How does a binder recognise a surface where exposed hydrophobic side chains sit among charged ones? It has to cover the nonpolar atoms while leaving each charge either a partner or access to water. The target here, a condensation domain-containing protein from Streptomyces (possibly one domain of it), poses this problem at a site made mostly of loops, where tryptophan and phenylalanine lie near arginines and acidic residues.

Target sequence: MADPRGGDHQAQARYFAPLAVLDGEVLTGRQEELAQAVLEAVLLAGLRPYNAEAAADGEETGVGLTPSPGNNSALRVVWQQDAAATAHLPTDLCHAQQAAMHQALRTILAAHRFWIEDGPLGEAPLVLGRTRPGP

Starting nanobody (VHH): QWQLVESGGGLVQAGGSLRLSCTASGFTVSEYDIAWYRQTAGNEREWVAFIDLDGLTDYAKSVKGRFTISRDNAKNTVYLQMNSLKPEDTAVYYCATARLFIETIYNKVYWGQGTPVTVSS

Predicted structure:
Amino acid sequence: MADPRGGDHQAQARYFAPLAVLDGEVLTGRQEELAQAVLEAVLLAGLRPYNAEAAADGEETGVGLTPSPGNNSALRVVWQQDAAATAHLPTDLCHAQQAAMHQALRTILAAHRFWIEDGPLGEAPLVLGRTRPGP
Amino acid sequence: QWQLVESGGGLVQAGGSLRLSCTASGFTVSEYDIAWYRQTAGNEREWVAFIDLDGLTDYAKSVKGRFTISRDNAKNTVYLQMNSLKPEDTAVYYCATARLFIETIYNKVYWGQGTPVTVSS
């Protein structure tokens, strides 16, 4: 039986996991498990997953996922801003906004005990795995 | 200071076995999750196996049934027993752990320097 406190977010994470994968990429089984865990943490933090089905007009913004081509167990977590959703913003503001959201995602995911590879703070975090939360 | 040091790599023929060791200093290995990763030709890094602080283990599909991760707390060491080795297991093997820095809510991954394994056909 699903945990009532996390059950709604767990179900939402399962629902959004395939929709949040960018550019039609395909995840491995390990990456699919990690995707669901990442999206649950994102939803608990109040951030929305990217929804590729809602992106038909290029207006979607949210937390997207892309597989790492060099690591079949890791996921890159991207603040995805489709062109129409940011059409009214200067390019440098879009970049600064995305970098700020990547920093926030790194902090949120670290707090949820995900293993995150070191890297530039404004870049999309590369999530390697998750330590189990304590009791 | 936290360190992880791998050892036990080498050259082995297909079908052979090796045992890798990951010895920790600066922390108690049984209090953290420890994982093995490997980096193959072309700079690909992949997760291999993991043992958590409760002793629960998990393995990548490509190695399940052939590799076994274990822990010896008295030696502060985690092992990866690799059996039925294949040329595709050729890689540099790294052990890793993560440390949470509470004040900054930052999860830092610590890597060993790696131990190379070559499996010849």
């Amino acid at each position: 039986m699903a945990d009532p406190r996390g059950g709604d977010h767990q179900a939402q994470a399962r629902y959004f996991a395939p929709l949040a994968v960018l550019d039609g990429e395909v995840l491995t089984g390990r990456q699919e498990e990690l995707a669901q865990a990442v999206l649950e943490a994102v939803l608990l933090a109040g951030l929305r997953p990217y929804n590729a089905e809602a992106a038909a007009d290029g207006e979607e913004t949210g937390v997207g996922l892309t597989p790492s081509p060099g690591n079949n167990s890791a996921l890159r977590v991207v603040w995805q801003q489709d062109a129409a959703a940011t059409a009214h913003l200067p390019t440098d503001l879009c970049h600064a906004q995305q970098a700020a959201m990547h920093q926030a995602l790194r902090t949120i995911l670290a707090a949820h005990r995900f293993w995150i590879e070191d890297g530039p703070l404004g870049e999309a975090p590369l999530v390697l795995g998750r330590t189990r939360p304590g009791p | 200071q936290w360190q992880l040091v791998e050892s036990g790599g080498g050259l082995v023929q297909a079908g052979g076995s090796l045992r890798l060791s990951c010895t920790a200093s600066g922390f108690t290995v049984s209090e953290y999750d420890i994982a093995w990763y490997r980096q193959t030709a072309g700079n690909e890094r992949e997760w291999v196996a993991f043992i958590d602080l409760d002793g629960l283990t998990d393995y990548a599909k490509s190695v399940k049934g052939r590799f076994t991760i274990s822990r010896d707390n008295a030696k502060n060491t985690v092992y990866l027993q690799m059996n039925s080795l294949k040329p595709e297991d050729t890689a540099v093997y790294y052990c890793a752990t993560a440390r949470l820095f509470i004040e900054t809510i930052y999860n830092k991954v610590y890597w060993g320097q790696g131990t190379p394994v070559t499996v010849s056909s």

Residues are numbered sequentially along each chain, not by an antibody scheme. All structures and all shifts in binding described here are computed, and none has been checked by experiment.

In the starting model, the binder's CDR3 meets the target mainly between Ala110 and Asp118, while CDR1 and CDR2 reach target Thr131 and Arg132. Framework residues add contacts around target Gly70 and Arg30. Each variant is compared with the baseline, the best design up to that point.

## Variant 1: p.Leu100Tyr

The CDR3 change p.Leu100Tyr gives a better predicted binder. Leucine only grazes target Ala110, whereas tyrosine lies against the target's Ala110, Ala111 and Arg113. A flat ring probably suits this patch because it can cover both alanine methyl groups and part of an arginine side chain. Although binder Glu44 loses its contact with target Gly70, the variant becomes the baseline.

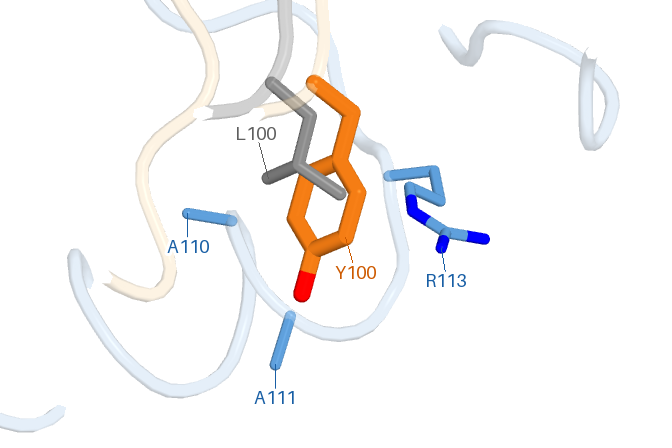
The p.Leu100Tyr change, with the old side chain gray, the new one orange, and target Ala110, Ala111 and Arg113 blue. Each close-up shows one of several predicted models, with close polar atoms joined by dashes; some don't hold up in repeat predictions, and the text doesn't count them.

## Variant 2: p.Thr97Trp

With p.Thr97Trp, near the start of CDR3, predicted binding is reduced. Threonine makes marginal contact with target Trp115, and the variant cannot be placed reliably on the target. The much larger indole may not fit at the base of the loop. Thr97 stays.

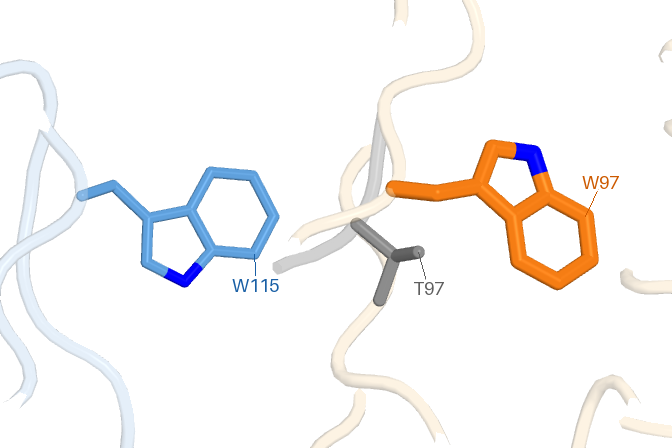
The p.Thr97Trp change beside target Trp115.

## Variant 3: p.Ala98Tyr

One residue further along CDR3, p.Ala98Tyr makes the modelled interaction much weaker. Alanine rests against target Trp115, but tyrosine yields no dependable model of the complex. If a methyl group already fills the gap to the tryptophan, a phenol ring would force the surfaces apart. The baseline keeps Ala98.

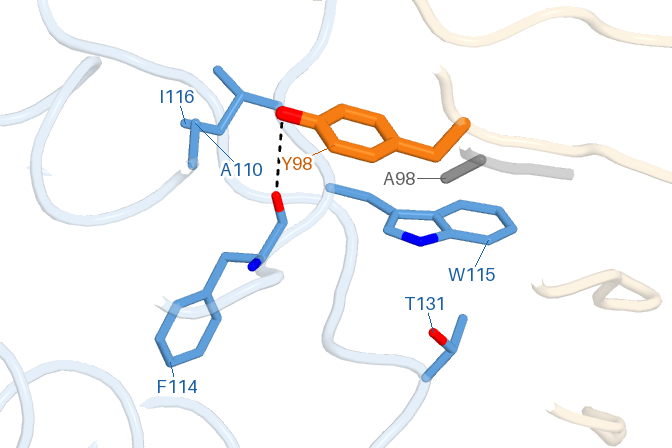
The p.Ala98Tyr change with target Phe114, Trp115, Ile116 and Thr131.

## Variant 4: p.Leu53Gln

Predicted binding is essentially unchanged by p.Leu53Gln in CDR2. Leucine brushes target Arg132 and Pro133, and glutamine brushes only the arginine. With so little surface engaged, exchanging a hydrocarbon for an amide seems to matter little. The change is not carried forward.

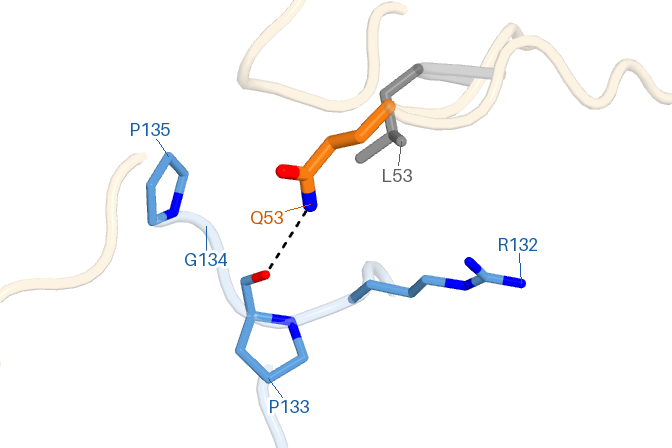
The p.Leu53Gln change near target residues Arg132 to Pro135.

## Variant 5: p.Tyr100Arg

The CDR3 variant p.Tyr100Arg is a poorer predicted binder. It gives up the ring that covers target Ala110, Ala111 and Arg113, and its own binding geometry is uncertain. Arginine is flexible and would bring a positive charge near target Arg113, either of which could be costly. Tyr100 remains.

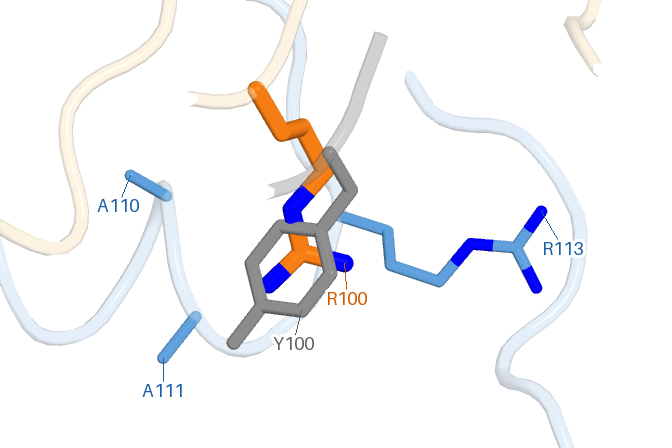
The p.Tyr100Arg change with target Ala110, Ala111 and Arg113.

## Variant 6: p.Val109Tyr

Late in CDR3, p.Val109Tyr sharply reduces predicted binding. In the baseline, valine sits against target Trp115, a compact nonpolar partner for the indole. No trustworthy arrangement emerges for tyrosine, so crowding by the longer side chain is only a plausible explanation. Val109 is retained.

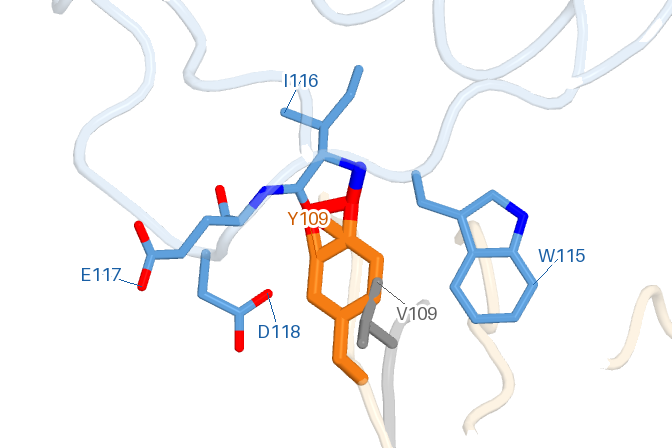
The p.Val109Tyr change beside target residues Trp115 to Asp118.

## Variant 7: p.Asn107Met

The modelled interaction gets stronger with p.Asn107Met in CDR3. Asparagine forms a hydrogen bond to the backbone of target Phe114. Methionine gives up that bond and instead nestles against the target's Ala110, Arg113 and Phe114. Its flexible, nonpolar chain probably gains more from burial than the amide gained from a bond that water can also supply. Met107 joins Tyr100 in the baseline.

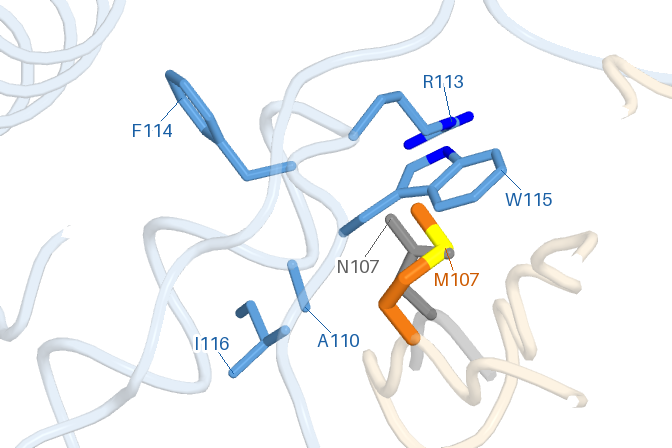
The p.Asn107Met change with target Ala110 and Arg113 to Ile116.

## Variant 8: p.Tyr100Ile

Introducing p.Tyr100Ile into CDR3 produces a far poorer predicted binder. Isoleucine keeps the contact with target Arg113 but loses those with Ala110 and Ala111. Binder Met107 also trades target Arg113 for Trp115, and binder Glu44 picks up target Gly70 and Asn71. Like leucine, this branched aliphatic residue appears unable to span the patch as a ring does, and the change is dropped.

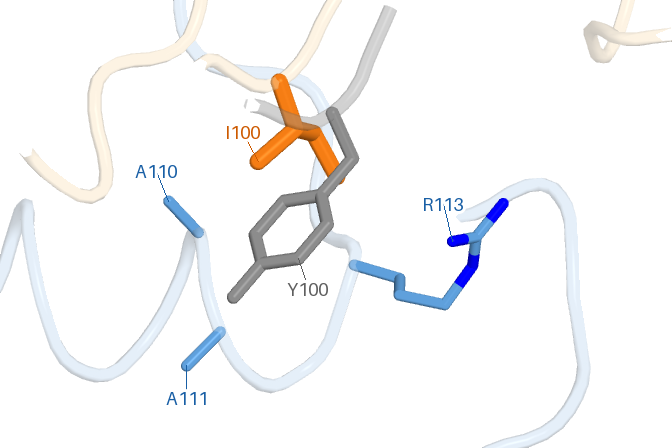
The p.Tyr100Ile change against target Ala110, Ala111 and Arg113.

## Variant 9: p.Leu53Thr

In CDR2, p.Leu53Thr leaves the modelled interaction about as strong as before. Leucine has no persistent target contact in this baseline, and threonine only skims target Arg132. Together with the glutamine result, this suggests a tolerant position at the rim of the interface. Leu53 stays.

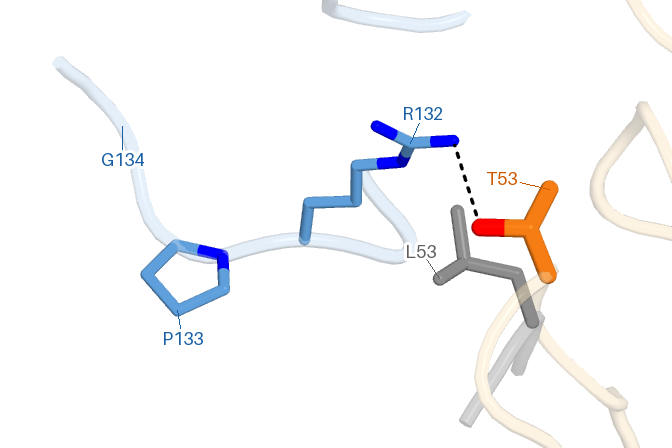
The p.Leu53Thr change near target Arg132, Pro133 and Gly134.

## Variant 10: p.Met107Ala

Predicted binding is greatly reduced by the CDR3 change p.Met107Ala. Where methionine presses against target Ala110, Arg113 and Phe114, alanine scarcely reaches Ala110, Phe114 and Ile116. Binder Tyr100 also loses target Ala111, although binder Glu44 regains target Gly70. Being nonpolar is apparently insufficient here without the length to reach the surface. Met107 is kept.

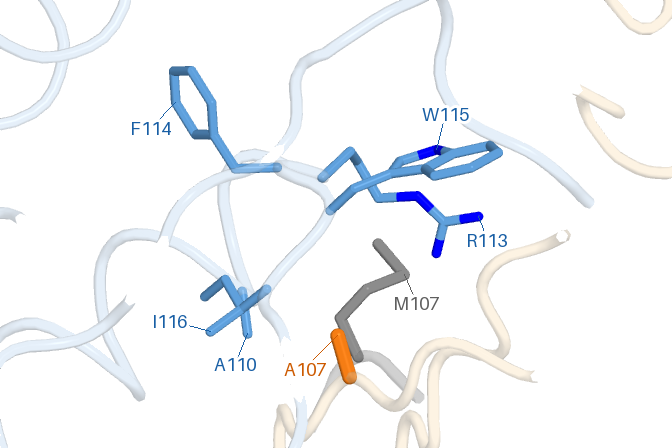
The p.Met107Ala change with target Ala110 and Arg113 to Ile116.

## Variant 11: p.Ala98Phe

With p.Ala98Phe in CDR3, the nanobody is a much poorer predicted binder. The fit of alanine against target Trp115 gives way to a complex that cannot be modelled with confidence. Phenylalanine lacks the hydroxyl of tyrosine yet also fares badly, which points to ring bulk as the shared difficulty. Alanine remains.

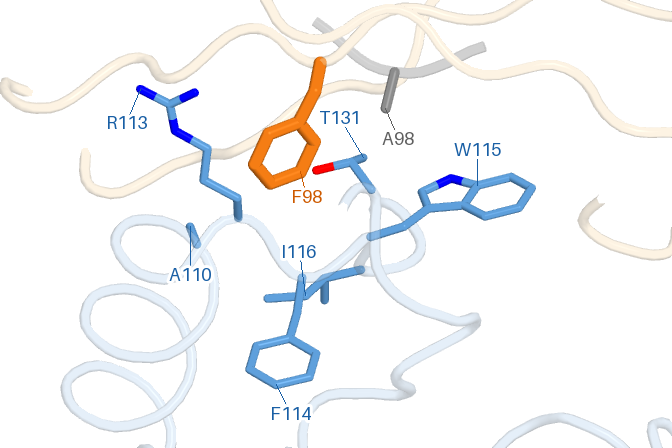
The p.Ala98Phe change with target Ala110, Arg113 to Ile116, and Thr131.

## Variant 12: p.Asp52Asn

The CDR2 change p.Asp52Asn improves predicted binding. Aspartate forms a salt bridge with target Arg132, whereas asparagine lies against target Thr131 and hydrogen-bonds to its backbone. The arginine changes partners, also losing its bridge to binder Asp54 and gaining one to binder Asp33.

The amide is about the size of the carboxylate but can donate a hydrogen bond, and removing one charge may ease repulsion among the binder's aspartates. Asn52 is carried into the baseline.

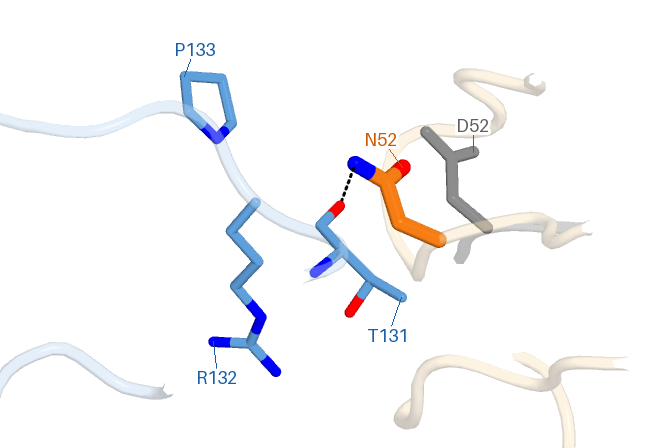
The p.Asp52Asn change beside target Thr131, Arg132 and Pro133.

## Variant 13: p.Ala98Ile

The modelled interaction becomes far weaker with p.Ala98Ile in CDR3. Isoleucine contacts target Trp115 as alanine does, but the surrounding contacts shift. Binder Tyr100 and Ile105 both lose target Ala111, and binder Met107 exchanges target Arg113 for Trp115 and Ile116. The extra bulk seems to lever the loop away from the target's helix, so the baseline keeps alanine.

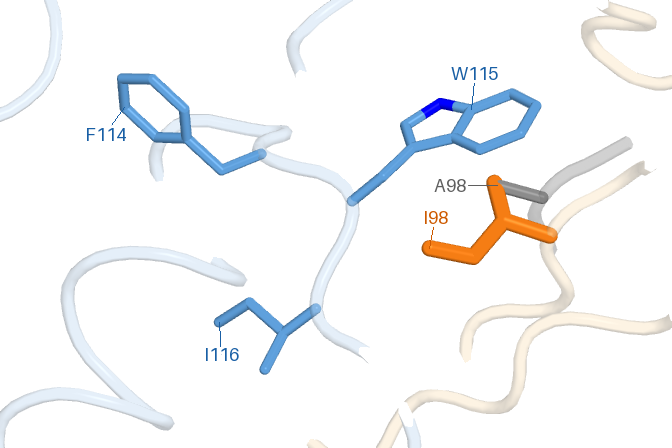
The p.Ala98Ile change with target Phe114, Trp115 and Ile116.

## Variant 14: p.Tyr100Trp

The CDR3 variant p.Tyr100Trp is about as good a predicted binder as the baseline. Tyrosine covers target Ala110, Ala111 and Arg113, while tryptophan hydrogen-bonds to the backbone of Ala110 and leans on Arg113 and Trp115. The two rings reach a similar result through different contacts, supporting the idea that an aromatic face is what matters. With no clear gain, Tyr100 stays.

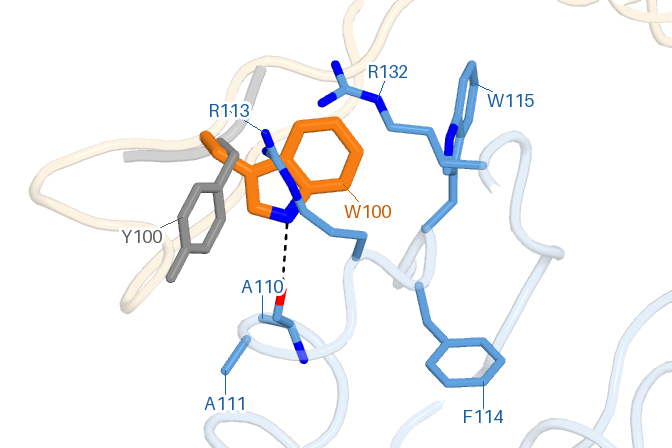
The p.Tyr100Trp change with target Ala110, Ala111, Arg113 and Trp115.

## Variant 15: p.Ala96Trp

At the base of CDR3, p.Ala96Trp reduces predicted binding by a wide margin. Alanine is only just in touch with target Trp115, and the variant has no well-defined binding mode. A light contact need not mean that empty space is available, and the indole may clash with the target or with the nanobody itself. Ala96 is retained.

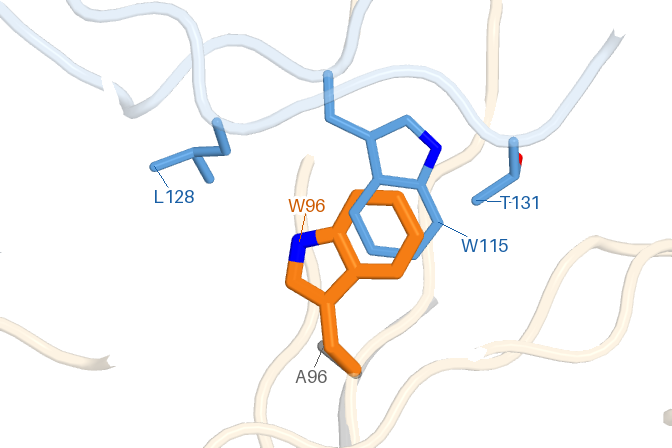
The p.Ala96Trp variant laid onto the baseline's pose, with target Trp115, Leu128 and Thr131.

## Variant 16: p.Asp33Thr

In CDR1, p.Asp33Thr gives a much poorer predicted binder. Aspartate lies against target Thr131 and Arg132, forming a hydrogen bond with the first and a salt bridge with the second. The variant's contacts cannot be assigned reliably, but neutral threonine cannot supply the charge pair, which may account for the loss. Asp33 remains.

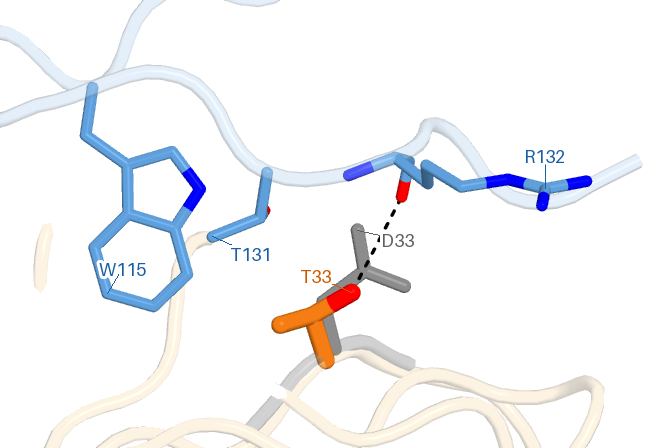
The p.Asp33Thr change with target Trp115, Thr131 and Arg132.

## Variant 17: p.Asn52Ser

With p.Asn52Ser in CDR2, the modelled interaction gets weaker. Asparagine engages target Thr131 and its backbone, whereas serine makes no lasting contact. Target Arg132 also loses its salt bridge to binder Asp33 and its packing with binder Leu53, while a hydrogen bond appears between binder Trp111 and target Glu117. Serine is probably too short to stand in for the amide, and Asn52 is kept.

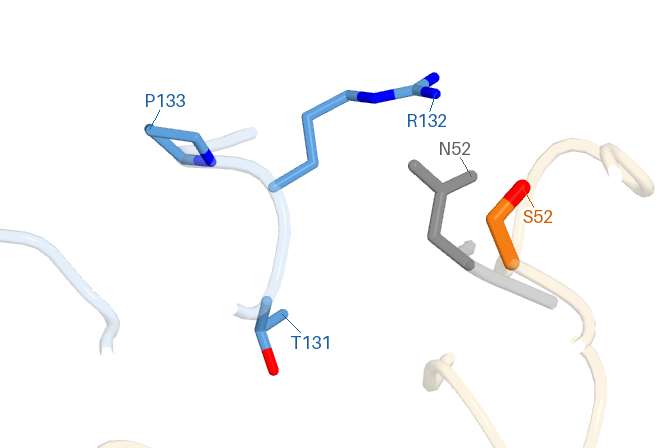
The p.Asn52Ser change beside target Thr131, Arg132 and Pro133.

## Variant 18: p.Tyr106Pro

The CDR3 change p.Tyr106Pro greatly reduces predicted binding. Tyrosine hydrogen-bonds to target Asp118, but proline finds no stable partner. Binder Tyr100 stops packing against target Ala110 and Ala111, and binder Ile105 also loses the latter. New contacts, from Tyr100 to the backbone of target Arg113 and from binder Met107 to target Trp115, do not compensate. Proline restricts the backbone, so it may reshape the loop as well as remove a bond. Tyr106 stays.

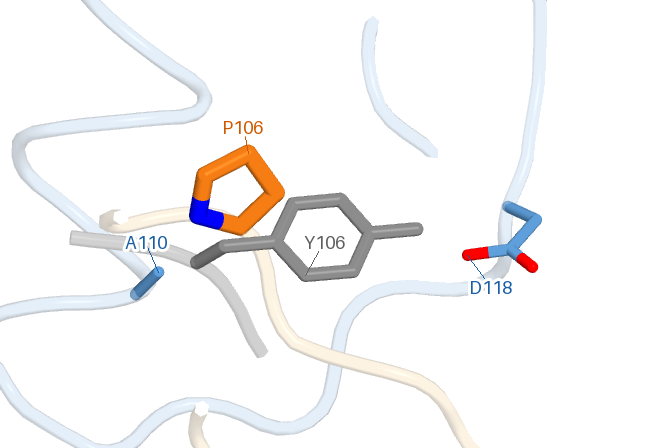
The p.Tyr106Pro change with target Ala110 and Asp118.

## What the target wants from a binder

The best design is variant 12, which combines p.Leu100Tyr, p.Asn107Met and p.Asp52Asn. It is a far better predicted binder than the starting nanobody, and its interface is modelled with confidence.

Final sequence: QWQLVESGGGLVQAGGSLRLSCTASGFTVSEYDIAWYRQTAGNEREWVAFINLDGLTDYAKSVKGRFTISRDNAKNTVYLQMNSLKPEDTAVYYCATARYFIETIYMKVYWGQGTPVTVSS

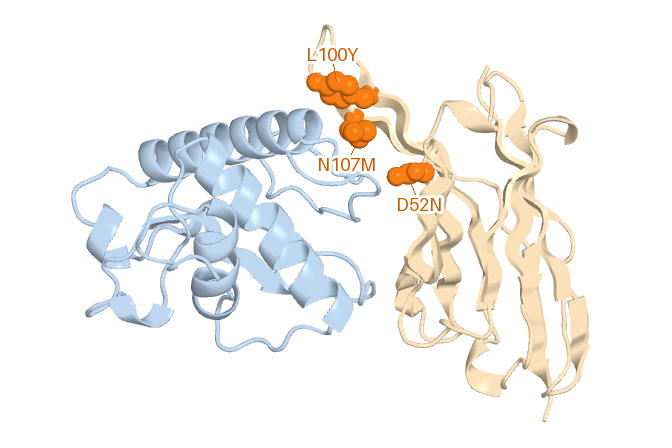
The final complex, with the target pale blue, the binder pale orange, and side chains that differ from the start as orange spheres.

The predictions favor broad coverage of the target around Ala110 and Arg113, using an aromatic ring at binder position 100 and a long, flexible, nonpolar side chain such as methionine at 107. Around target Trp115 they favor compact residues, namely the binder's Ala96, Thr97, Ala98 and Val109. At target Thr131 and Arg132, the preferred pairing is a carboxylate at binder position 33 and a neutral amide at 52, while position 53 appeared tolerant when varied alongside Asp52.

Binder Tyr106 and Lys108 engage target Asp118, and framework residues 44 to 47 meet the target loop from Gly70 to Ser73, though of these only position 106 was varied. The changes to avoid, according to the predictions, are added bulk beside target Trp115, aliphatic residues or arginine at binder position 100, short side chains at 52 or 107, loss of the acid at 33, and proline at 106.